Substitutions in a minibinder directed at molybdopterin synthase catalytic subunit 1

The target is molybdopterin synthase catalytic subunit 1: MTDPVTELDSEPTVVLSDIREEPLSVDEVLALVQHPRCGGIALFVGVVRDHDHGAPVSALDYSAHPSVAQELQRVCREVADRHDVARLAAVHRVGHLEIGDRAVVAAVSAPHRGEAFEACRDLIDTLKSTVPIWKHQLFSDGSDEWVGLP

The starting design is a helical minibinder of 93 residues: LREELREAKKEVAEAKREYDEVAEEGEKKGMSTELTDELFAYWYRMIHAKMRMRDALDRGDYKEAREAYREFREAHENYLKQLAEVREELAAQ

A model of the two together, with the target as the first chain:
């Protein structure tokens, strides 16, 4: 029998939801989601790739609507509520990023790995479809394109 | 459908310029952001529908591409209606 939920009831499940311009720390996110009763941590790190639909990309600008912090927090809360997880964290970077920079770091802790993986996937999928973050790409020929999160 | 995608790219860029202009003017006039936030939401749907359409065309899924284009057209129509409302409110300030 798993332990009563009294301990979880007294502590916040969403321990980090933030939008940052500085480089993201994987270690910070991992430390925040650790929980004594959880043997599973799922981590997702989204990085900037060097191609977008076959076109070379040297750098990207990520932009966000002013509501982005509130929307990220809402998404994190909703995902945490629909999964039996102990702690959940997500941080997304905005501004100028180079190839290989971390755009998003998210982690979820749960008693076992299956619950952690399910919640982490759900968090990333929901974030990419609903949180108002987008990219503006400028190409060498002077053209540009507005692109959502892949 | 490639011609429609090219036109959609232009419409997205034009809509972004229009949104930026009215959002900036509303901020300077102290207007509530409610109307311009809704305008932004329609623009956001336009870029996601365009991306969905492009991805579908790239893999040859023409049914999905047509569905995405219908979604794009609906979002753009709603964007234009909302833009008109924002402009009326700005004129009243």
């Amino acid at each position: 029998m798993t332990d009563p939920v009294t301990e979880l009831d007294s502590e916040p499940t969403v321990v980090l939801s933030d939008i940052r311009e500085e480089p993201l720390s994987v270690d910070e996110v991992l430390a925040l989601v650790q929980h004594p009763r959880c043997g599973g941590i799922a981590l997702f790190v989204g990085v900037v790739r060097d191609h977008d639909h076959g076109a070379p990309v040297s750098a990207l600008d990520y932009s966000a609507h002013p509501s982005v912090a509130q929307e990220l927090q809402r998404v994190c809360r909703e995902v945490a509520d629909r999964h039996d997880v102990a702690r959940l964290a997500a941080v997304h970077r905005v501004g100028h990023l180079e190839i290989g920079d971390r755009a998003v770091v998210a982690a979820v802790s749960a008693p076992h790995r299956g619950e952690a993986f399910e919640a982490c996937r759900d968090l990333i999928d929901t974030l990419k479809s609903t949180v108002p973050i987008w990219k503006h790409q400028l190409f060498s020929d002077g053209s540009d394109e507005w692109v959502g999160l892949p | 459908l490639r011609e429609e995608l090219r036109e959609a790219k232009k419409e997205v860029a034009e809509a972004k310029r229009e949104y930026d202009e009215v959002a900036e003017e509303g901020e300077k006039k102290g207007m509530s952001t409610e109307l311009t936030d809704e305008l932004f939401a329609y623009w956001y749907r336009m870029i996601h529908a365009k991306m969905r359409m492009r991805d579908a065309l790239d893999r040859g899924d023409y049914k999905e591409a047509r569905e995405a284009y219908r979604e794009f057209r609906e979002a753009h129509e709603n964007y234009l209606k909302q833009l008109a409302e924002v402009r009326e409110e700005l004129a009243a300030q």

The site on the target centres on two strand segments, one bearing Ile133 and Trp134, the other Glu145, Trp146 and Val147. Around them lie the helical residues Lys128 to Thr130 and the loop residues His53, His65, Pro66, Val131, Pro132 and Gly148. Every structure and outcome described here is computed, and none comes from measurement.

In the starting design, the binder's first helix sets Lys9, Val12 and Lys16 against this surface. Its second helix brings Phe40, Trp43, Tyr44 and Ile47 to the region around target Trp134, with Asp37 at one end of the contact and Lys50, Met51, Arg54 and Asp55 at the other.

The first candidate changes binder lysine 9 to aspartate and aspartate 55 to isoleucine. It ranks far lower than the start, which remains the current lead. Lys9 lay against target Glu145, and Asp55 hydrogen-bonded to target His53. The candidate cannot be placed reliably on the target. Putting an acid beside Glu145 and removing a hydrogen-bonding group are both plausible causes, but their effects cannot be separated.

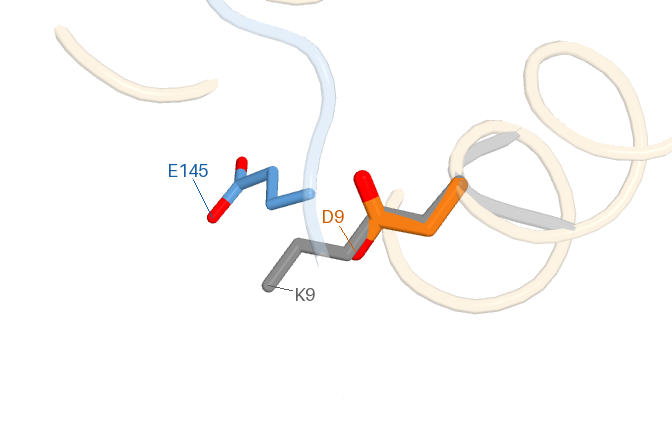
Lysine 9 to aspartate beside target Glu145, overlaid on the earlier pose, with the old side chain gray, the new one orange and the target blue. Only one of the repeated predictions is pictured each time, with dashes for its possible hydrogen bonds; the text counts only contacts that most of the models share.

Changing tyrosine 44 to tryptophan, in the second helix, is predicted to improve binding. The tyrosine hydrogen-bonded to the backbone of target Val131 and Ile133 and rested on Pro132. The tryptophan lies along the whole stretch from Val131 to Trp134, while binder Ile47 shifts from Trp134 to Trp146 and Val147. The broader ring probably covers enough surface to repay the loss of the tyrosine's hydrogen bonds. This candidate becomes the current lead.

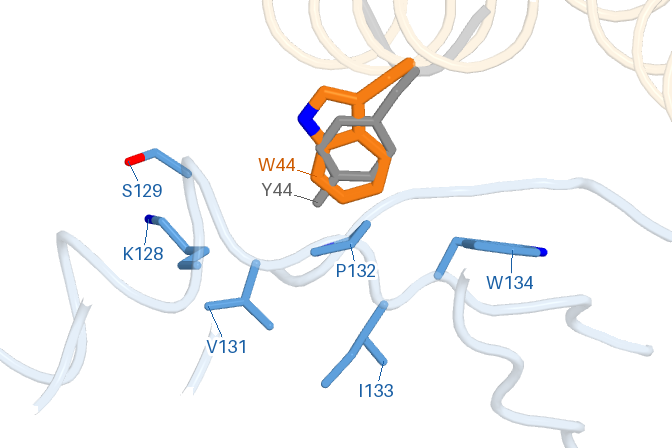
Tyrosine 44 to tryptophan, with target Lys128, Ser129 and Val131 to Trp134.

The next candidate changes alanine 41 to isoleucine and is far inferior by the score. Ala41, in the second helix, has no persistent contact with the target, yet its replacement leaves no dependable model of the complex. A branched side chain may simply not fit so close to the interface. The alanine stays.

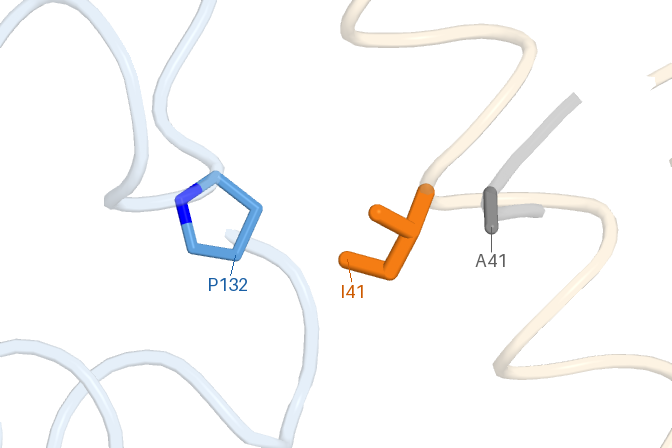
Alanine 41 to isoleucine, with target Pro132.

Aspartate 37 to serine, together with isoleucine 47 to histidine, gives what is expected to be a much weaker binder. In the current lead, Asp37 hydrogen-bonds to target His65, and Ile47 sits against Trp146 and Val147. No convincing bound arrangement emerges for the candidate, and it is dropped. Serine may be too short to reach His65, or a polar ring may suit the nonpolar patch poorly.

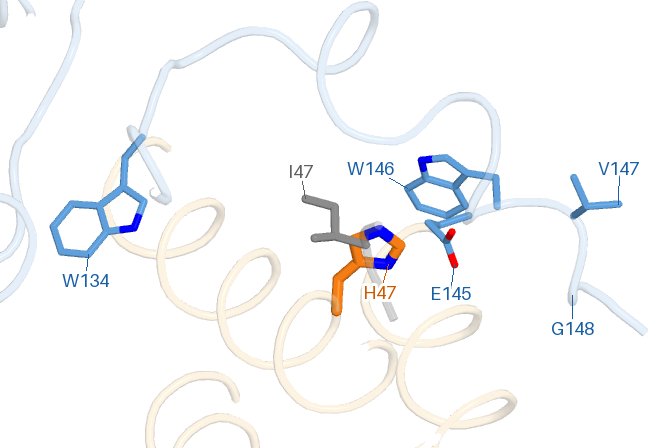
Isoleucine 47 to histidine, with target Trp134 and Glu145 to Gly148.

Changing phenylalanine 40 to glutamine and methionine 51 to aspartate produces a candidate that ranks far higher. Gln40 keeps the phenylalanine's contacts with target His65 and Trp134 but leaves Pro132. Where Met51 rested on target Gly148, Asp51 hydrogen-bonds to that residue's backbone, although it also brings a negative charge near Glu145. Elsewhere, binder Val12 meets Trp146, Ala41 meets His65, and the bond between Asp37 and His65 becomes a backbone one; Lys16 loses Trp134, and Trp44 loses its packing against Ile133. The helix may seat better with these polar side chains, but neither substitution can be credited alone. Both pass into the current lead.

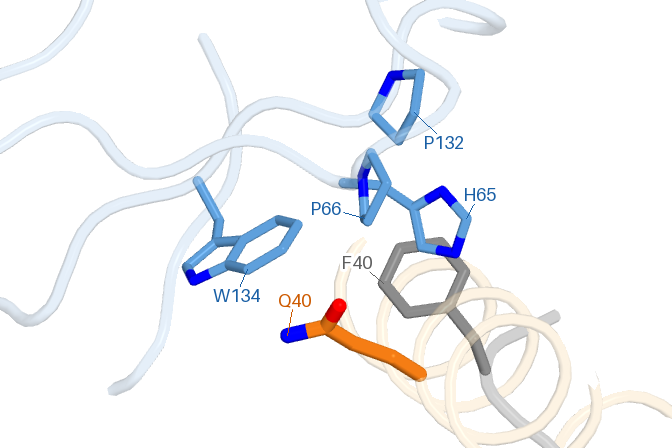
Phenylalanine 40 to glutamine, with target His65, Pro66, Pro132 and Trp134.

A further change, aspartate 51 to serine, leaves the ranking about the same. Serine keeps the hydrogen bond to the Gly148 backbone and removes the like charge near target Glu145. Binder Asp58 gains a bond to target His53, while Lys9 loses its salt bridge to Glu145. Position 51 therefore seems not to need a charge, and the shared hydrogen bond may matter more. The current lead retains aspartate.

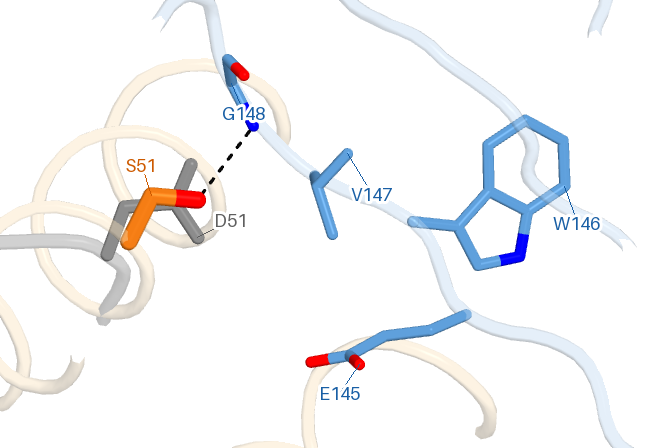
Aspartate 51 to serine, with target Glu145 to Gly148.

Tryptophan 44 to valine is predicted to impair binding greatly. In the current lead, the tryptophan touches target Ser129, Thr130, Val131, Pro132 and Trp134 and hydrogen-bonds to the backbone of Ile133. Valine reaches only Trp134. Binder Asp37 and Ala41 also lose their contacts with His65, and binder His48 loses Ser129, suggesting that the large ring helps seat its neighbours. Valine is not adopted.

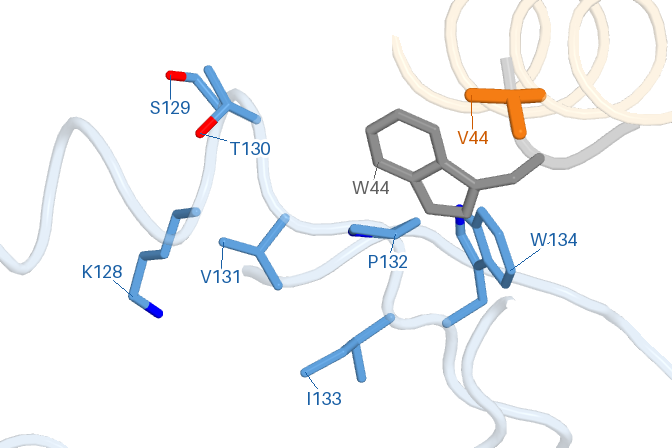
Tryptophan 44 to valine, with target Lys128 to Trp134.

The candidate combining alanine 41 to proline with isoleucine 47 to tyrosine ranks far lower and is set aside. In the current lead, Ala41 touches target His65, and Ile47 fits among Trp134, Trp146 and Val147. The new contacts are unknown because the modelled placement is uncertain. Proline tends to distort a helix, and tyrosine may overfill the space, so either could be responsible.

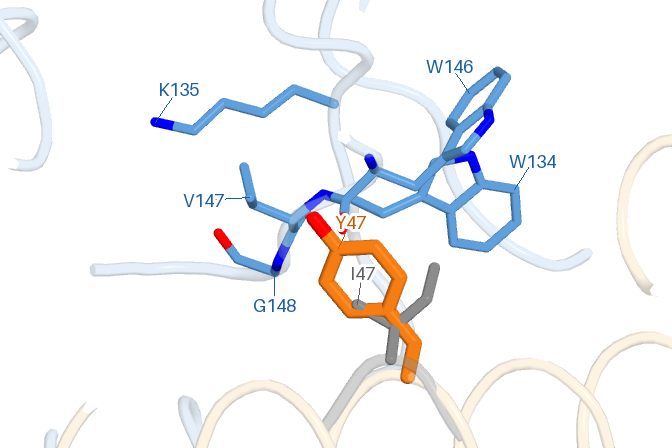
Isoleucine 47 to tyrosine, overlaid on the earlier pose, with target Trp134, Lys135 and Trp146 to Gly148.

With tryptophan 43 changed to leucine, the design is far inferior by the score. Binder Trp43 spans target Trp134 and Trp146, whereas leucine makes no lasting contact, and Ala41 also parts from His65. Hydrophobic character alone appears insufficient without the reach of the double ring. Trp43 is kept.

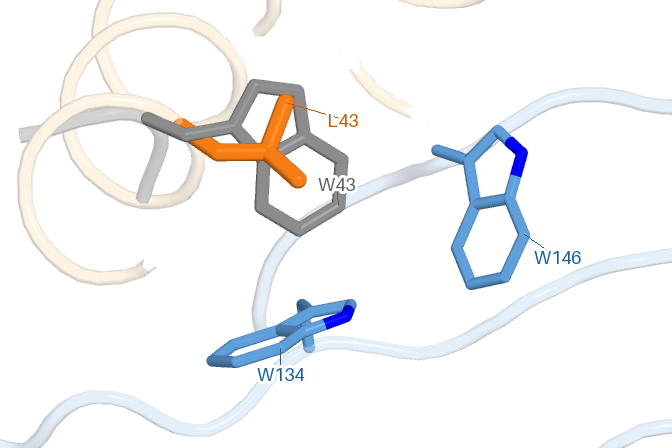
Tryptophan 43 to leucine, with target Trp134 and Trp146.

Tryptophan 44 to phenylalanine is expected to give a much weaker binder. Phenylalanine holds on to target Pro132 and Trp134 but misses Ser129 to Val131, and it has no ring NH to offer the Ile133 backbone. Since tyrosine and valine also rank below tryptophan, this position probably rewards a broad ring combined with a hydrogen-bond donor. The current lead stands.

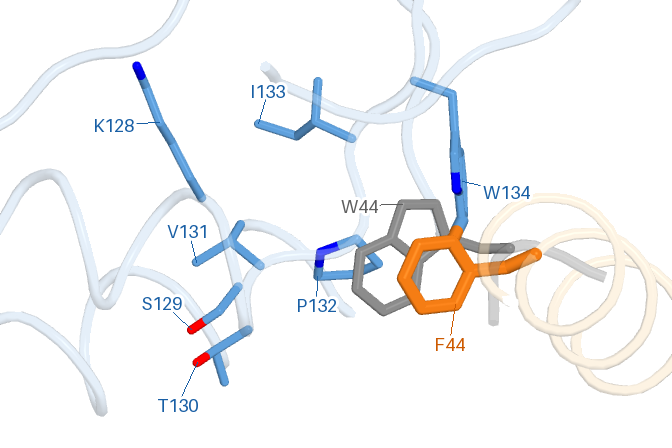
Tryptophan 44 to phenylalanine, with target Lys128 to Trp134.

Another candidate changes glutamine 40 to alanine and lysine 50 to glutamate, and it ranks far lower. Gln40 lay against target His65 and Trp134, but alanine only grazes His65. Lys50 formed a salt bridge with target Glu145 and a hydrogen bond to the Trp146 backbone, but glutamate merely brushes Trp146. Binder Val12 and Ala41 lose contacts too. Reversing the charge opposite Glu145 is a likely cost, though the shortening at position 40 may contribute. Neither substitution is kept.

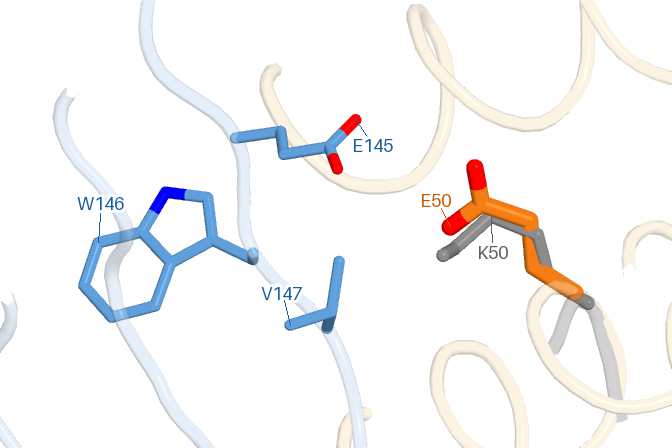
Lysine 50 to glutamate, with target Glu145, Trp146 and Val147.

In the first helix, lysine 9 to arginine with lysine 16 to leucine is predicted to impair binding. Arg9 preserves the packing and salt bridge with target Glu145, and Leu16 still touches Trp146. Only the contact between binder Val12 and Trp146 disappears, so the contacts explain little of the decline. Both lysines remain.

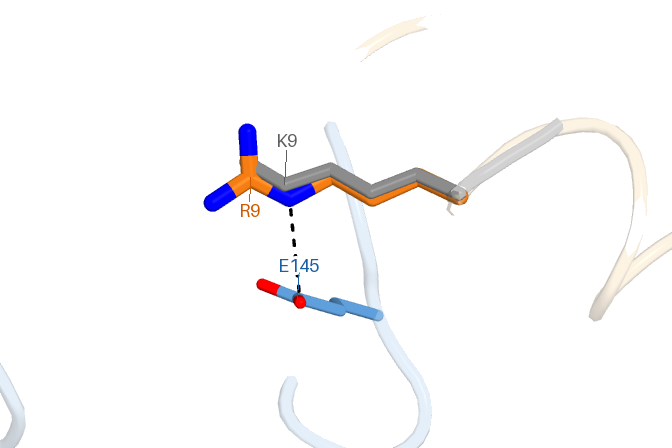
Lysine 9 to arginine, with target Glu145.

Arginine 54 to glycine is about level with the current lead by the score. The arginine lies against target His53, hydrogen-bonds to it and forms a salt bridge with Glu145, and glycine does none of this. These interactions apparently add little, perhaps because water competes for them at the rim of the site. The current lead is unchanged.

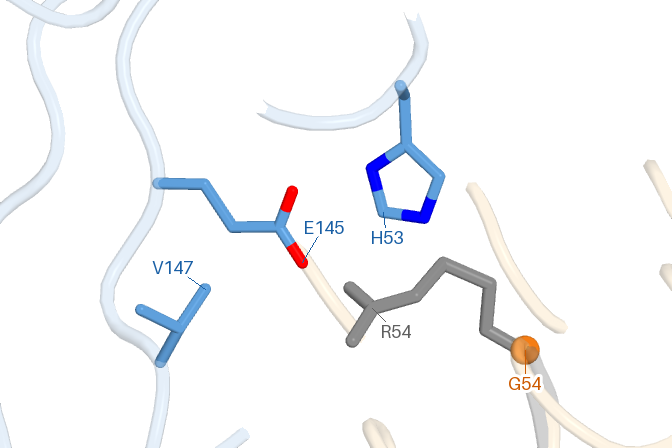
Arginine 54 to glycine, with target His53, Glu145 and Val147.

Pairing tryptophan 44 to phenylalanine with isoleucine 47 to leucine gives a candidate that ranks lower. Phe44 again reaches only target Pro132 and Trp134, while Leu47 keeps the isoleucine's contacts with Trp134, Trp146 and Val147. Binder His48 gains a hydrogen bond to the Ser129 backbone, and Val12 loses Trp146. The decline is milder than with phenylalanine alone, so leucine may compensate in part, but the pair is not carried forward.

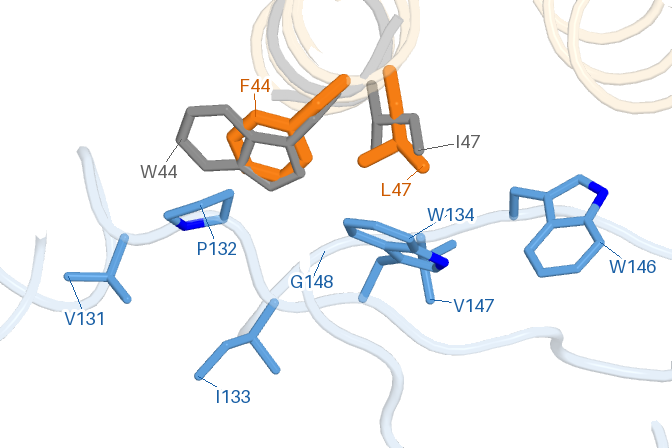
Tryptophan 44 to phenylalanine and isoleucine 47 to leucine, with target Val131 to Trp134 and Trp146 to Gly148.

Lysine 9 to glutamine with isoleucine 47 to tyrosine is far inferior by the score and is discarded. No trustworthy placement on the target is found. Glutamine cannot replace the lysine's salt bridge to Glu145, and tyrosine may crowd target Trp134, Trp146 and Val147, where isoleucine fits. Both candidates containing Tyr47 fare badly, which casts suspicion on it, although it is never tested alone.

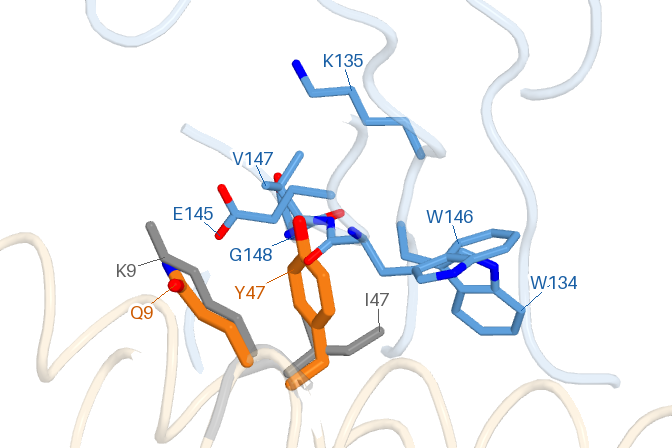
Isoleucine 47 to tyrosine and lysine 9 to glutamine, overlaid on the earlier pose, with target Trp134, Lys135 and Glu145 to Gly148.

The best design overall carries tyrosine 44 to tryptophan, phenylalanine 40 to glutamine and methionine 51 to aspartate. It ranks far higher than the start, and its interface is predicted with confidence.

Its sequence is: LREELREAKKEVAEAKREYDEVAEEGEKKGMSTELTDELQAYWWRMIHAKDRMRDALDRGDYKEAREAYREFREAHENYLKQLAEVREELAAQ

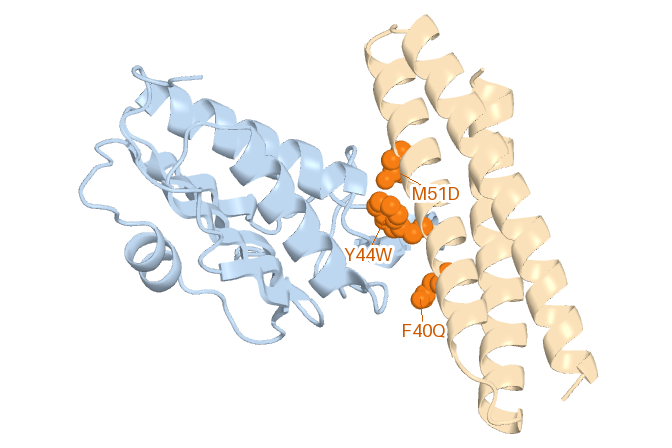
The final complex, with the target pale blue, the binder pale orange and the side chains that differ from the start as orange spheres.

Against this target, the predictions favor a helix carrying two tryptophans: one at binder position 43 to span target Trp134 and Trp146, and one at 44 to cover the stretch from Ser129 to Trp134 and bond to its backbone. Beside them they favor a small alanine at 41 and an aliphatic side chain at 47. Glutamine at 40 is favored in combination with a short hydrogen-bonding residue at 51, either aspartate or serine. Lysines at 9 and 50 complement target Glu145, though the evidence comes from paired substitutions, and Arg54 appears dispensable. The predictions argue against smaller side chains at 43 or 44 and bulk at 41. Less certainly, they also disfavor proline at 41, histidine or tyrosine at 47, and acids at 9 or 50.